A tryptophan on a helix of a Streptomyces RNA polymerase sigma factor marked the site studied here, among hydrophobic side chains bordered by acidic ones. The effects of sequence changes in a 64-residue minibinder were inferred from computed structures and computed rankings, with nothing measured experimentally.

The target sequence was: MTDDEYDAYVRRVWPGLLRKAQWAGALDPDDAHWAVSQVLLELYARLPGIAAEEDADFFVRGRLKNRVIDAWRRHRPHEGHEQLCENLAPFETFHPSSVSPDKDPDEWVEFEVADKAALELLNSLSEADRKHLRLRSLDFTSSECATELGITPGTERVRWCRLTKRLRSNLEAAAANEKEATAW

The starting binder was: SREEYMKEAYSIAREAIDRRLRRLGLPPLSEEKRERISKIALRHPEVFFDKEEFKRIVAIQEKA

In the starting model, the binder's first helix ran from the target's Trp34 past Leu41 to Asp3 and Asp7, while its third helix set Phe48 and Phe49 against a hydrophobic patch. Each step was compared with the reference, the best design up to that point.

In the presence of A13E/L24Y, predicted binding was greatly diminished. Both positions lay on the first helix, where Ala13 had grazed the target's Leu41 and Leu24 its Asp3. No reliable pose emerged, but a carboxylate beside a leucine may have been unfavorable.

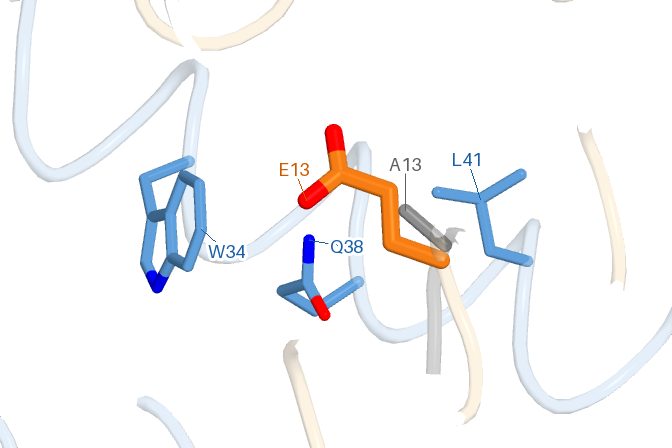
A13E near the target's Trp34, Gln38 and Leu41, with the old side chain gray, the new one orange and target residues blue. Throughout, dashed lines are the polar contacts of just the one model drawn; some don't hold up in repeat predictions, and the text doesn't count them.

The computed effect of I12R/R20T/R23Q/A41T was to weaken binding severely, leaving no dependable pose. The binder's Ile12 had rested on the target's Gln38, Leu41 and Glu42, while Arg20 formed salt bridges with Asp3 and Asp7, and Arg23 with Asp3. Neutral replacements could not preserve those charge pairs. The binder's Ala41 had made no lasting contact.

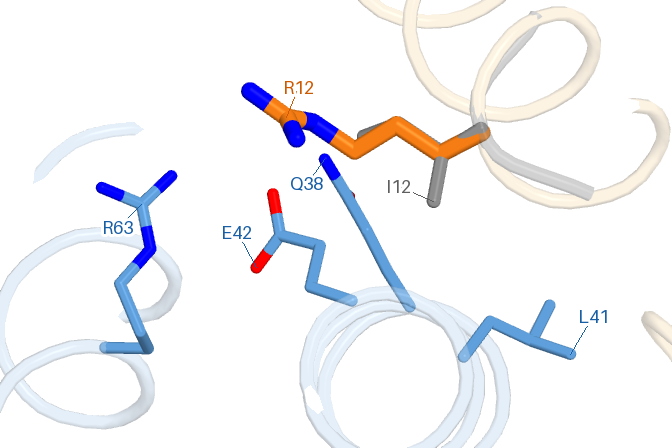
I12R, overlaid on the earlier pose, with the target's Gln38, Leu41, Glu42 and Arg63.

The sequence containing R19V/D50N was predicted to bind more tightly and became the reference. On the first helix, Arg19 had lain across the target's Tyr44, Ala45 and Pro48, hydrogen-bonding to the Ala45 backbone; valine kept only the Tyr44 contact. Loop residue 50 brushed the target's Asp7 in both forms. A compact side chain may have suited this nonpolar surface, or asparagine may have eased repulsion from Asp7.

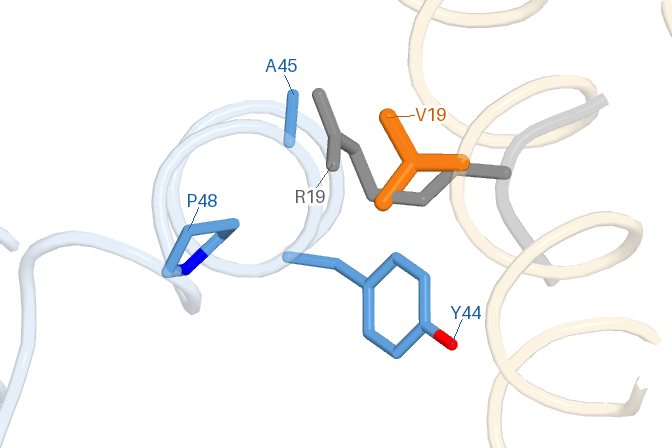
R19V beside the target's Tyr44, Ala45 and Pro48.

With E8A/E15K/R20N/F49I, modelled binding deteriorated sharply and the pose became uncertain. In the reference, the binder's Glu8 and Glu15 had paired with the target's Arg67 and Arg46, and Arg20 with its aspartates. Phe49 had nestled among the target's Tyr6, Val10, Trp14, Leu40 and Leu41, a space isoleucine would probably fill less completely. Any of these losses could have contributed.

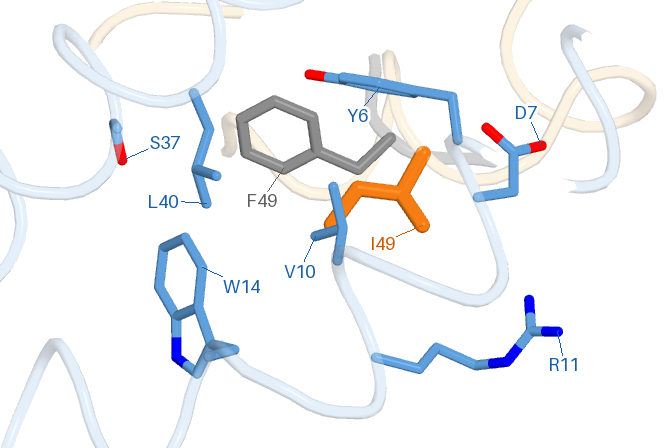
F49I, overlaid on the earlier pose, among target residues including Tyr6, Val10, Trp14 and Leu40.

Carrying L42R/K51L, the binder was predicted to bind far worse, and could not be placed reliably. Leu42 on its second helix had leaned on the target's Trp34, and Lys51 on its fourth had formed a salt bridge with Asp4 and a backbone hydrogen bond to Asp7. The replacements put charge at a hydrophobic contact and removed it from an acidic one.

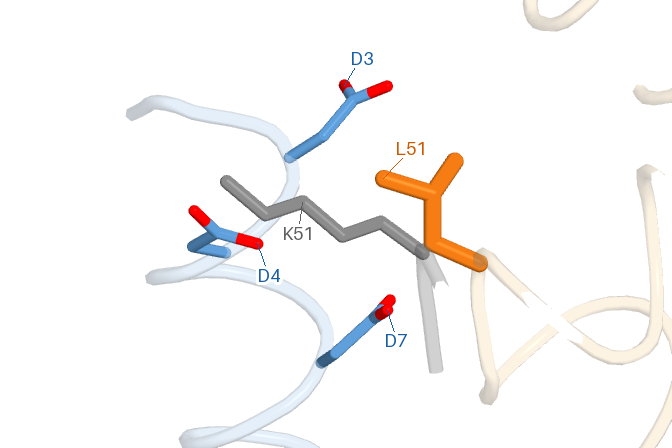
K51L near the target's Asp3, Asp4 and Asp7.

In the presence of S1Y/I12F/E15W/K51A, computed binding fell steeply, with no trustworthy pose. The binder's Ser1 had lacked a steady contact, but the other replacements forfeited salt bridges to the target's Arg46 and Asp4 and placed large rings where its Leu41, Glu42 and Ala45 had met smaller side chains.

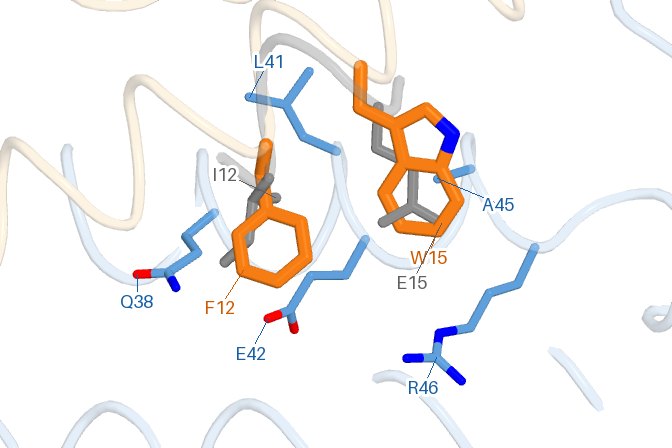
I12F and E15W with the target's Gln38, Leu41, Glu42, Ala45 and Arg46.

What I12M/E15L/R20L/R23F did to predicted binding was weaken it greatly, and the pose was unresolved. Besides their salt bridges, the binder's Arg20 had hydrogen-bonded to the target's Tyr44, and Arg23 to the Met1 backbone. Hydrophobic replacements could supply neither interaction, and Leu15 could not pair with the target's Arg46. Added nonpolar surface apparently did not compensate.

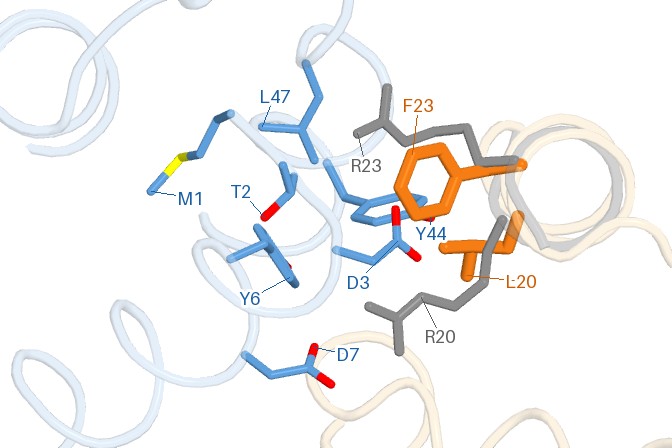
R23F and R20L, overlaid on the earlier pose, near target residues including Met1, Asp3, Asp7 and Tyr44.

The sequence containing I12F/A16P was expected to bind much more loosely, and gave no credible pose. The binder's Ile12 and Ala16, a turn apart, had both touched the target's Leu41. Proline, lacking an amide hydrogen, may have distorted the helix just as phenylalanine crowded its face.

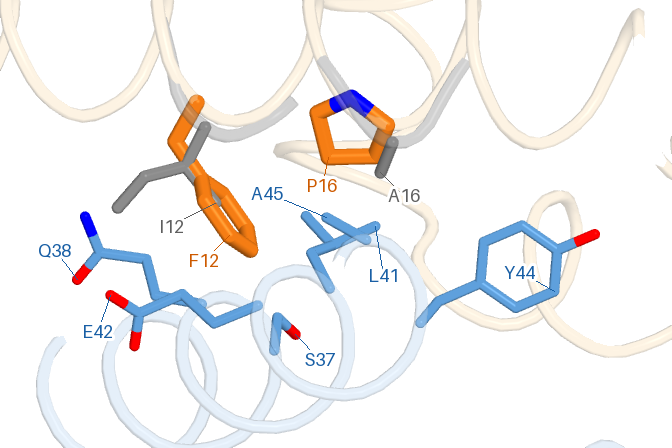
I12F and A16P, overlaid on the earlier pose, facing target residues including Leu41, Glu42 and Tyr44.

For I12F/L24M, predicted binding also deteriorated severely, without a settled pose. The binder's Leu24 had only skimmed the target's Asp3, and methionine was a conservative replacement. Suspicion therefore fell on Phe12, perhaps a poor fit against the target's Leu41 and Glu42, although it was never tested alone.

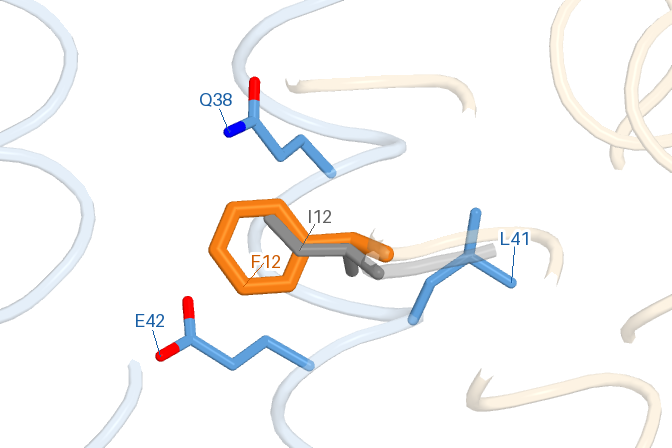
I12F against the target's Gln38, Leu41 and Glu42.

Carrying E46F/I57T, the binder bound better than the reference in the prediction, and succeeded it. Glu46 on the third helix had made no steady contact, whereas phenylalanine reached the target's Val10, Trp14 and Ser100, extending the hydrophobic cluster around the binder's Phe49. Position 57 stayed clear of the target, making the new ring the likelier, though unproven, cause.

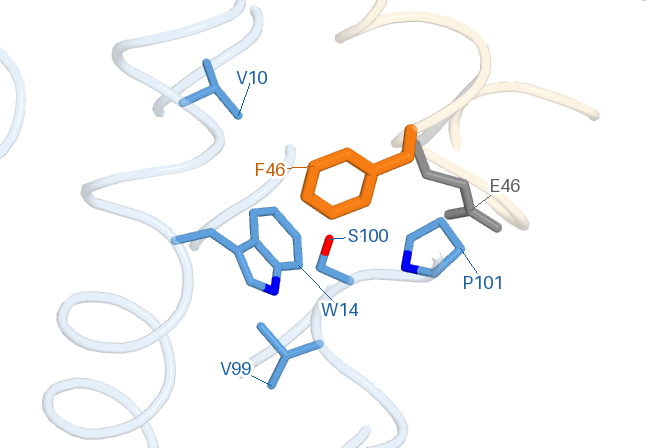
E46F with the target's Val10, Trp14, Val99, Ser100 and Pro101.

In the presence of V19L/K51E, modelled binding appeared greatly diminished. The binder's Leu19 added the target's Pro48 to valine's contacts with Tyr44 and Ala45, but Glu51 set a negative charge beside Asp4 where a salt bridge had been. Elsewhere, the binder's Arg20 lost its hydrogen bond to Tyr44, and Arg23 its packing on Tyr44 and Leu47. The charge reversal offered the simplest explanation.

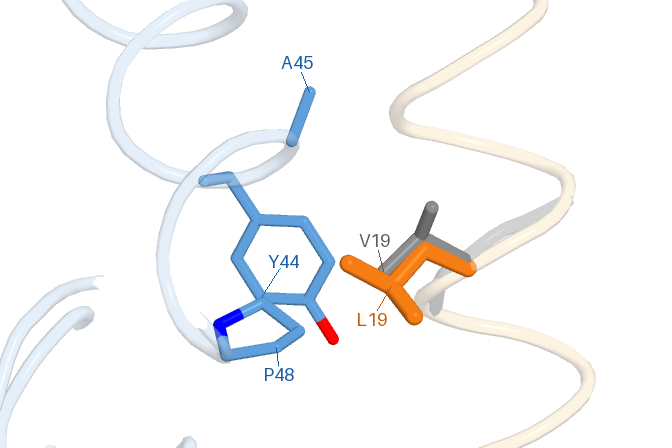
V19L beside the target's Tyr44, Ala45 and Pro48.

The predicted effect of R20Y/L42A was a large weakening of binding. The binder adopted a different pose, with Tyr20 on the target's Trp34, Gln38 and Leu41, away from the aspartates that arginine had engaged. Ala42 lost leucine's contact with Trp34. Removing two separate anchors plausibly allowed the rearrangement.

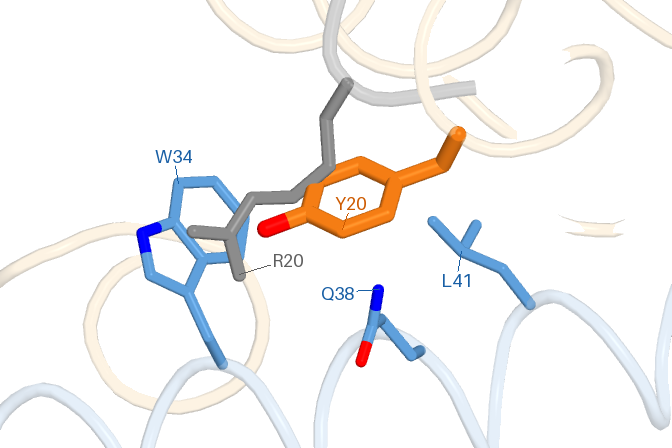
R20Y, with the old binder overlaid on the new pose, near the target's Trp34, Gln38 and Leu41.

The sequence containing Y5R/R22A/S38A/H44E was computed to bind more tightly and was adopted as the reference. The binder's Tyr5 had hydrogen-bonded to the target's Trp34 and packed against it and Arg74; arginine retained only the Arg74 contact, bringing like charges together. The other positions had no steady contact before or after. The contacts did not explain the gain, though the two alanines may have stabilized the binder's helices.

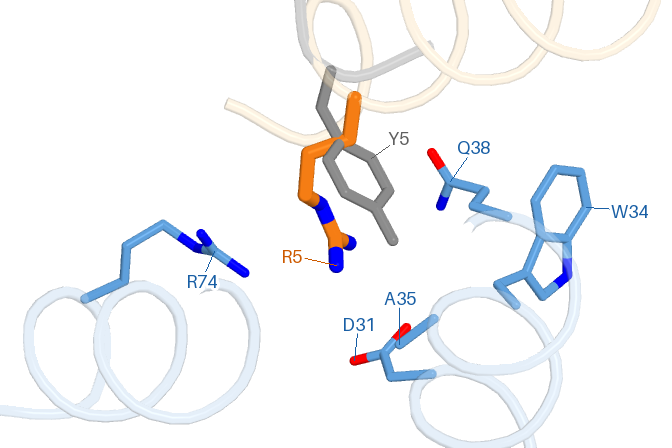
Y5R among target residues including Asp31, Trp34 and Arg74.

With R23E/L42F, expected binding deteriorated sharply, and no reliable pose was found. The binder's Arg23 had engaged the target's Met1, Asp3, Tyr44 and Leu47, and glutamate would presumably repel Asp3. Phe42 remained hydrophobic but may have fitted Trp34 less well than leucine.

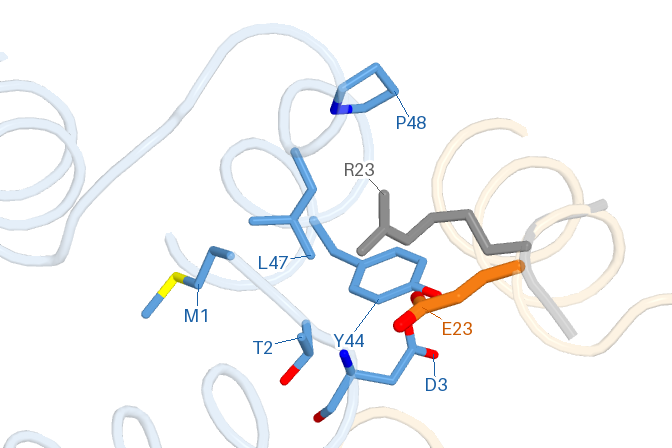
R23E, overlaid on the earlier pose, near target residues including Met1, Asp3, Tyr44 and Leu47.

Carrying M6D/A13L/R20M/R23H, the binder was predicted to bind far worse, with its placement uncertain. Aspartate replaced a methionine that had rested on the target's Trp34, and leucine added bulk near Leu41. Neither Met20 nor the mostly neutral His23 was likely to sustain the salt bridges to the target's aspartates.

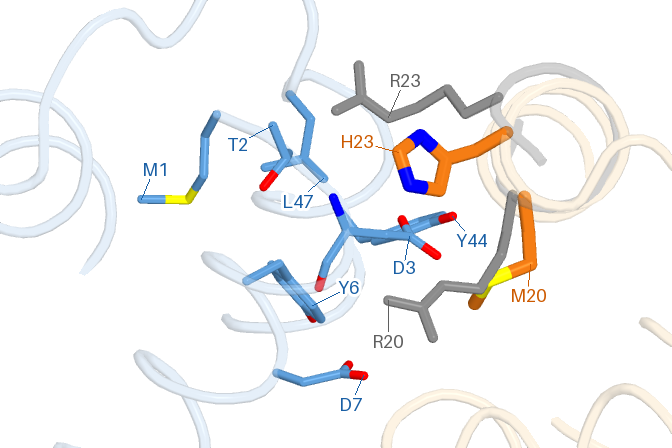
R23H and R20M near target residues including Met1, Asp3, Asp7 and Tyr44.

In the presence of A9K/E15H/F46L/F48W, predicted binding was much diminished. The binder's Lys9 still touched the target's Trp34, and Trp48 still met Leu41 and Tyr44, but His15 only grazed Ala45. Leu46 lost phenylalanine's contacts with the target's Val10 and Trp14, consistent with a need for the ring's reach, although the accompanying replacements could have shared responsibility.

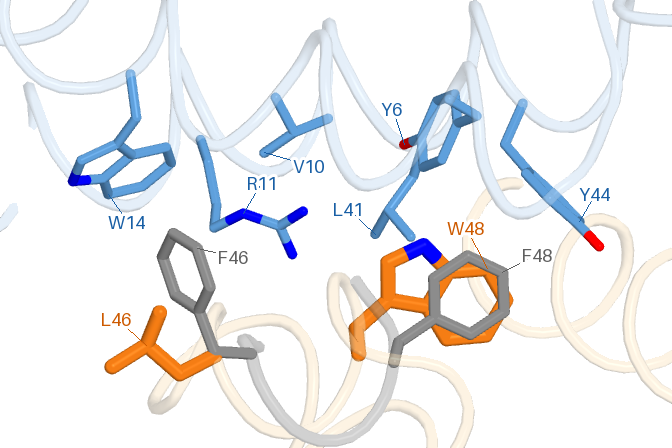
F48W and F46L with target residues including Val10, Trp14, Leu41 and Tyr44.

What R20Y/L24M did to computed binding was weaken it severely, leaving no convincing pose. Since the binder's Leu24 had scarcely met the target, the probable cause was the loss of Arg20's salt bridges to Asp3 and Asp7, which tyrosine could not reproduce.

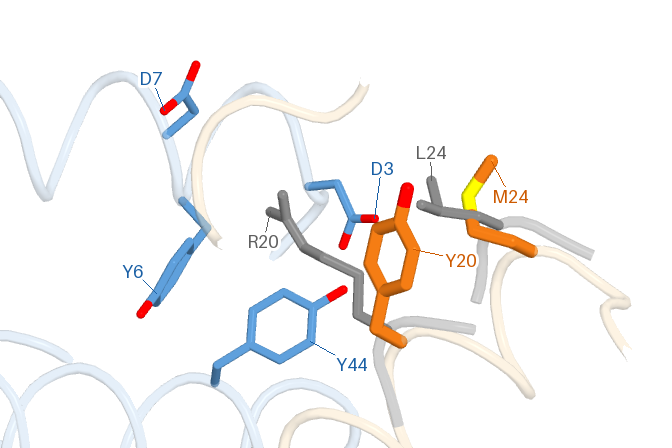
R20Y and L24M near the target's Asp3, Tyr6, Asp7 and Tyr44.

The best design overall combined R19V/D50N, E46F/I57T and Y5R/R22A/S38A/H44E. It was predicted to bind far better than the starting binder, through a confidently modelled interface.

Its sequence was: SREERMKEAYSIAREAIDVRLARLGLPPLSEEKRERIAKIALREPFVFFNKEEFKRTVAIQEKA

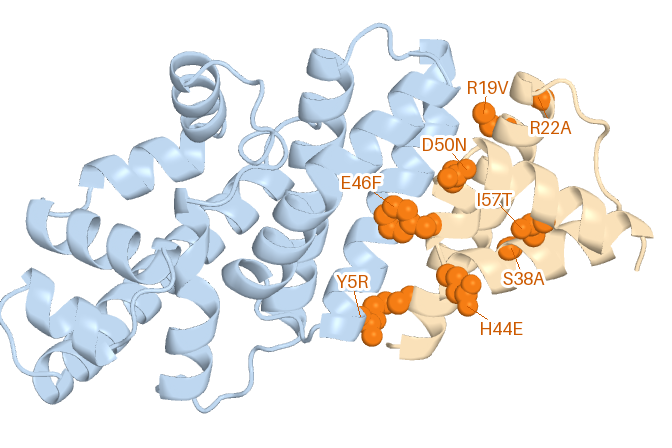
The final complex, with the target pale blue, the binder pale orange and side chains differing from the start shown as orange spheres.

Because replacements always came in groups, preferences at single positions remained inferences. The predictions favored positive charge facing the target's acidic edge: binder Arg20 for Asp3 and Asp7, Arg23 for Asp3, and Lys51 for Asp4. They also favored phenylalanines at binder positions 46, 48 and 49, covering the target's Val10, Trp14, Leu41 and Tyr44. Along the first helix, modest nonpolar side chains were preferred, with Ile12 and Ala16 on the target's Leu41 and Val19 on Tyr44 and Ala45. The binder's Met6, Ala9 and Leu42 enclosed the target's Trp34, and Glu8 complemented Arg67.

The predictions argued against neutralizing or reversing the three basic anchors, since every variant that did so fared far worse. They likewise discouraged aromatic bulk at binder position 12, proline within the first helix, smaller side chains in the phenylalanine cluster, and charge at positions 6, 9 and 42 around the target's Trp34.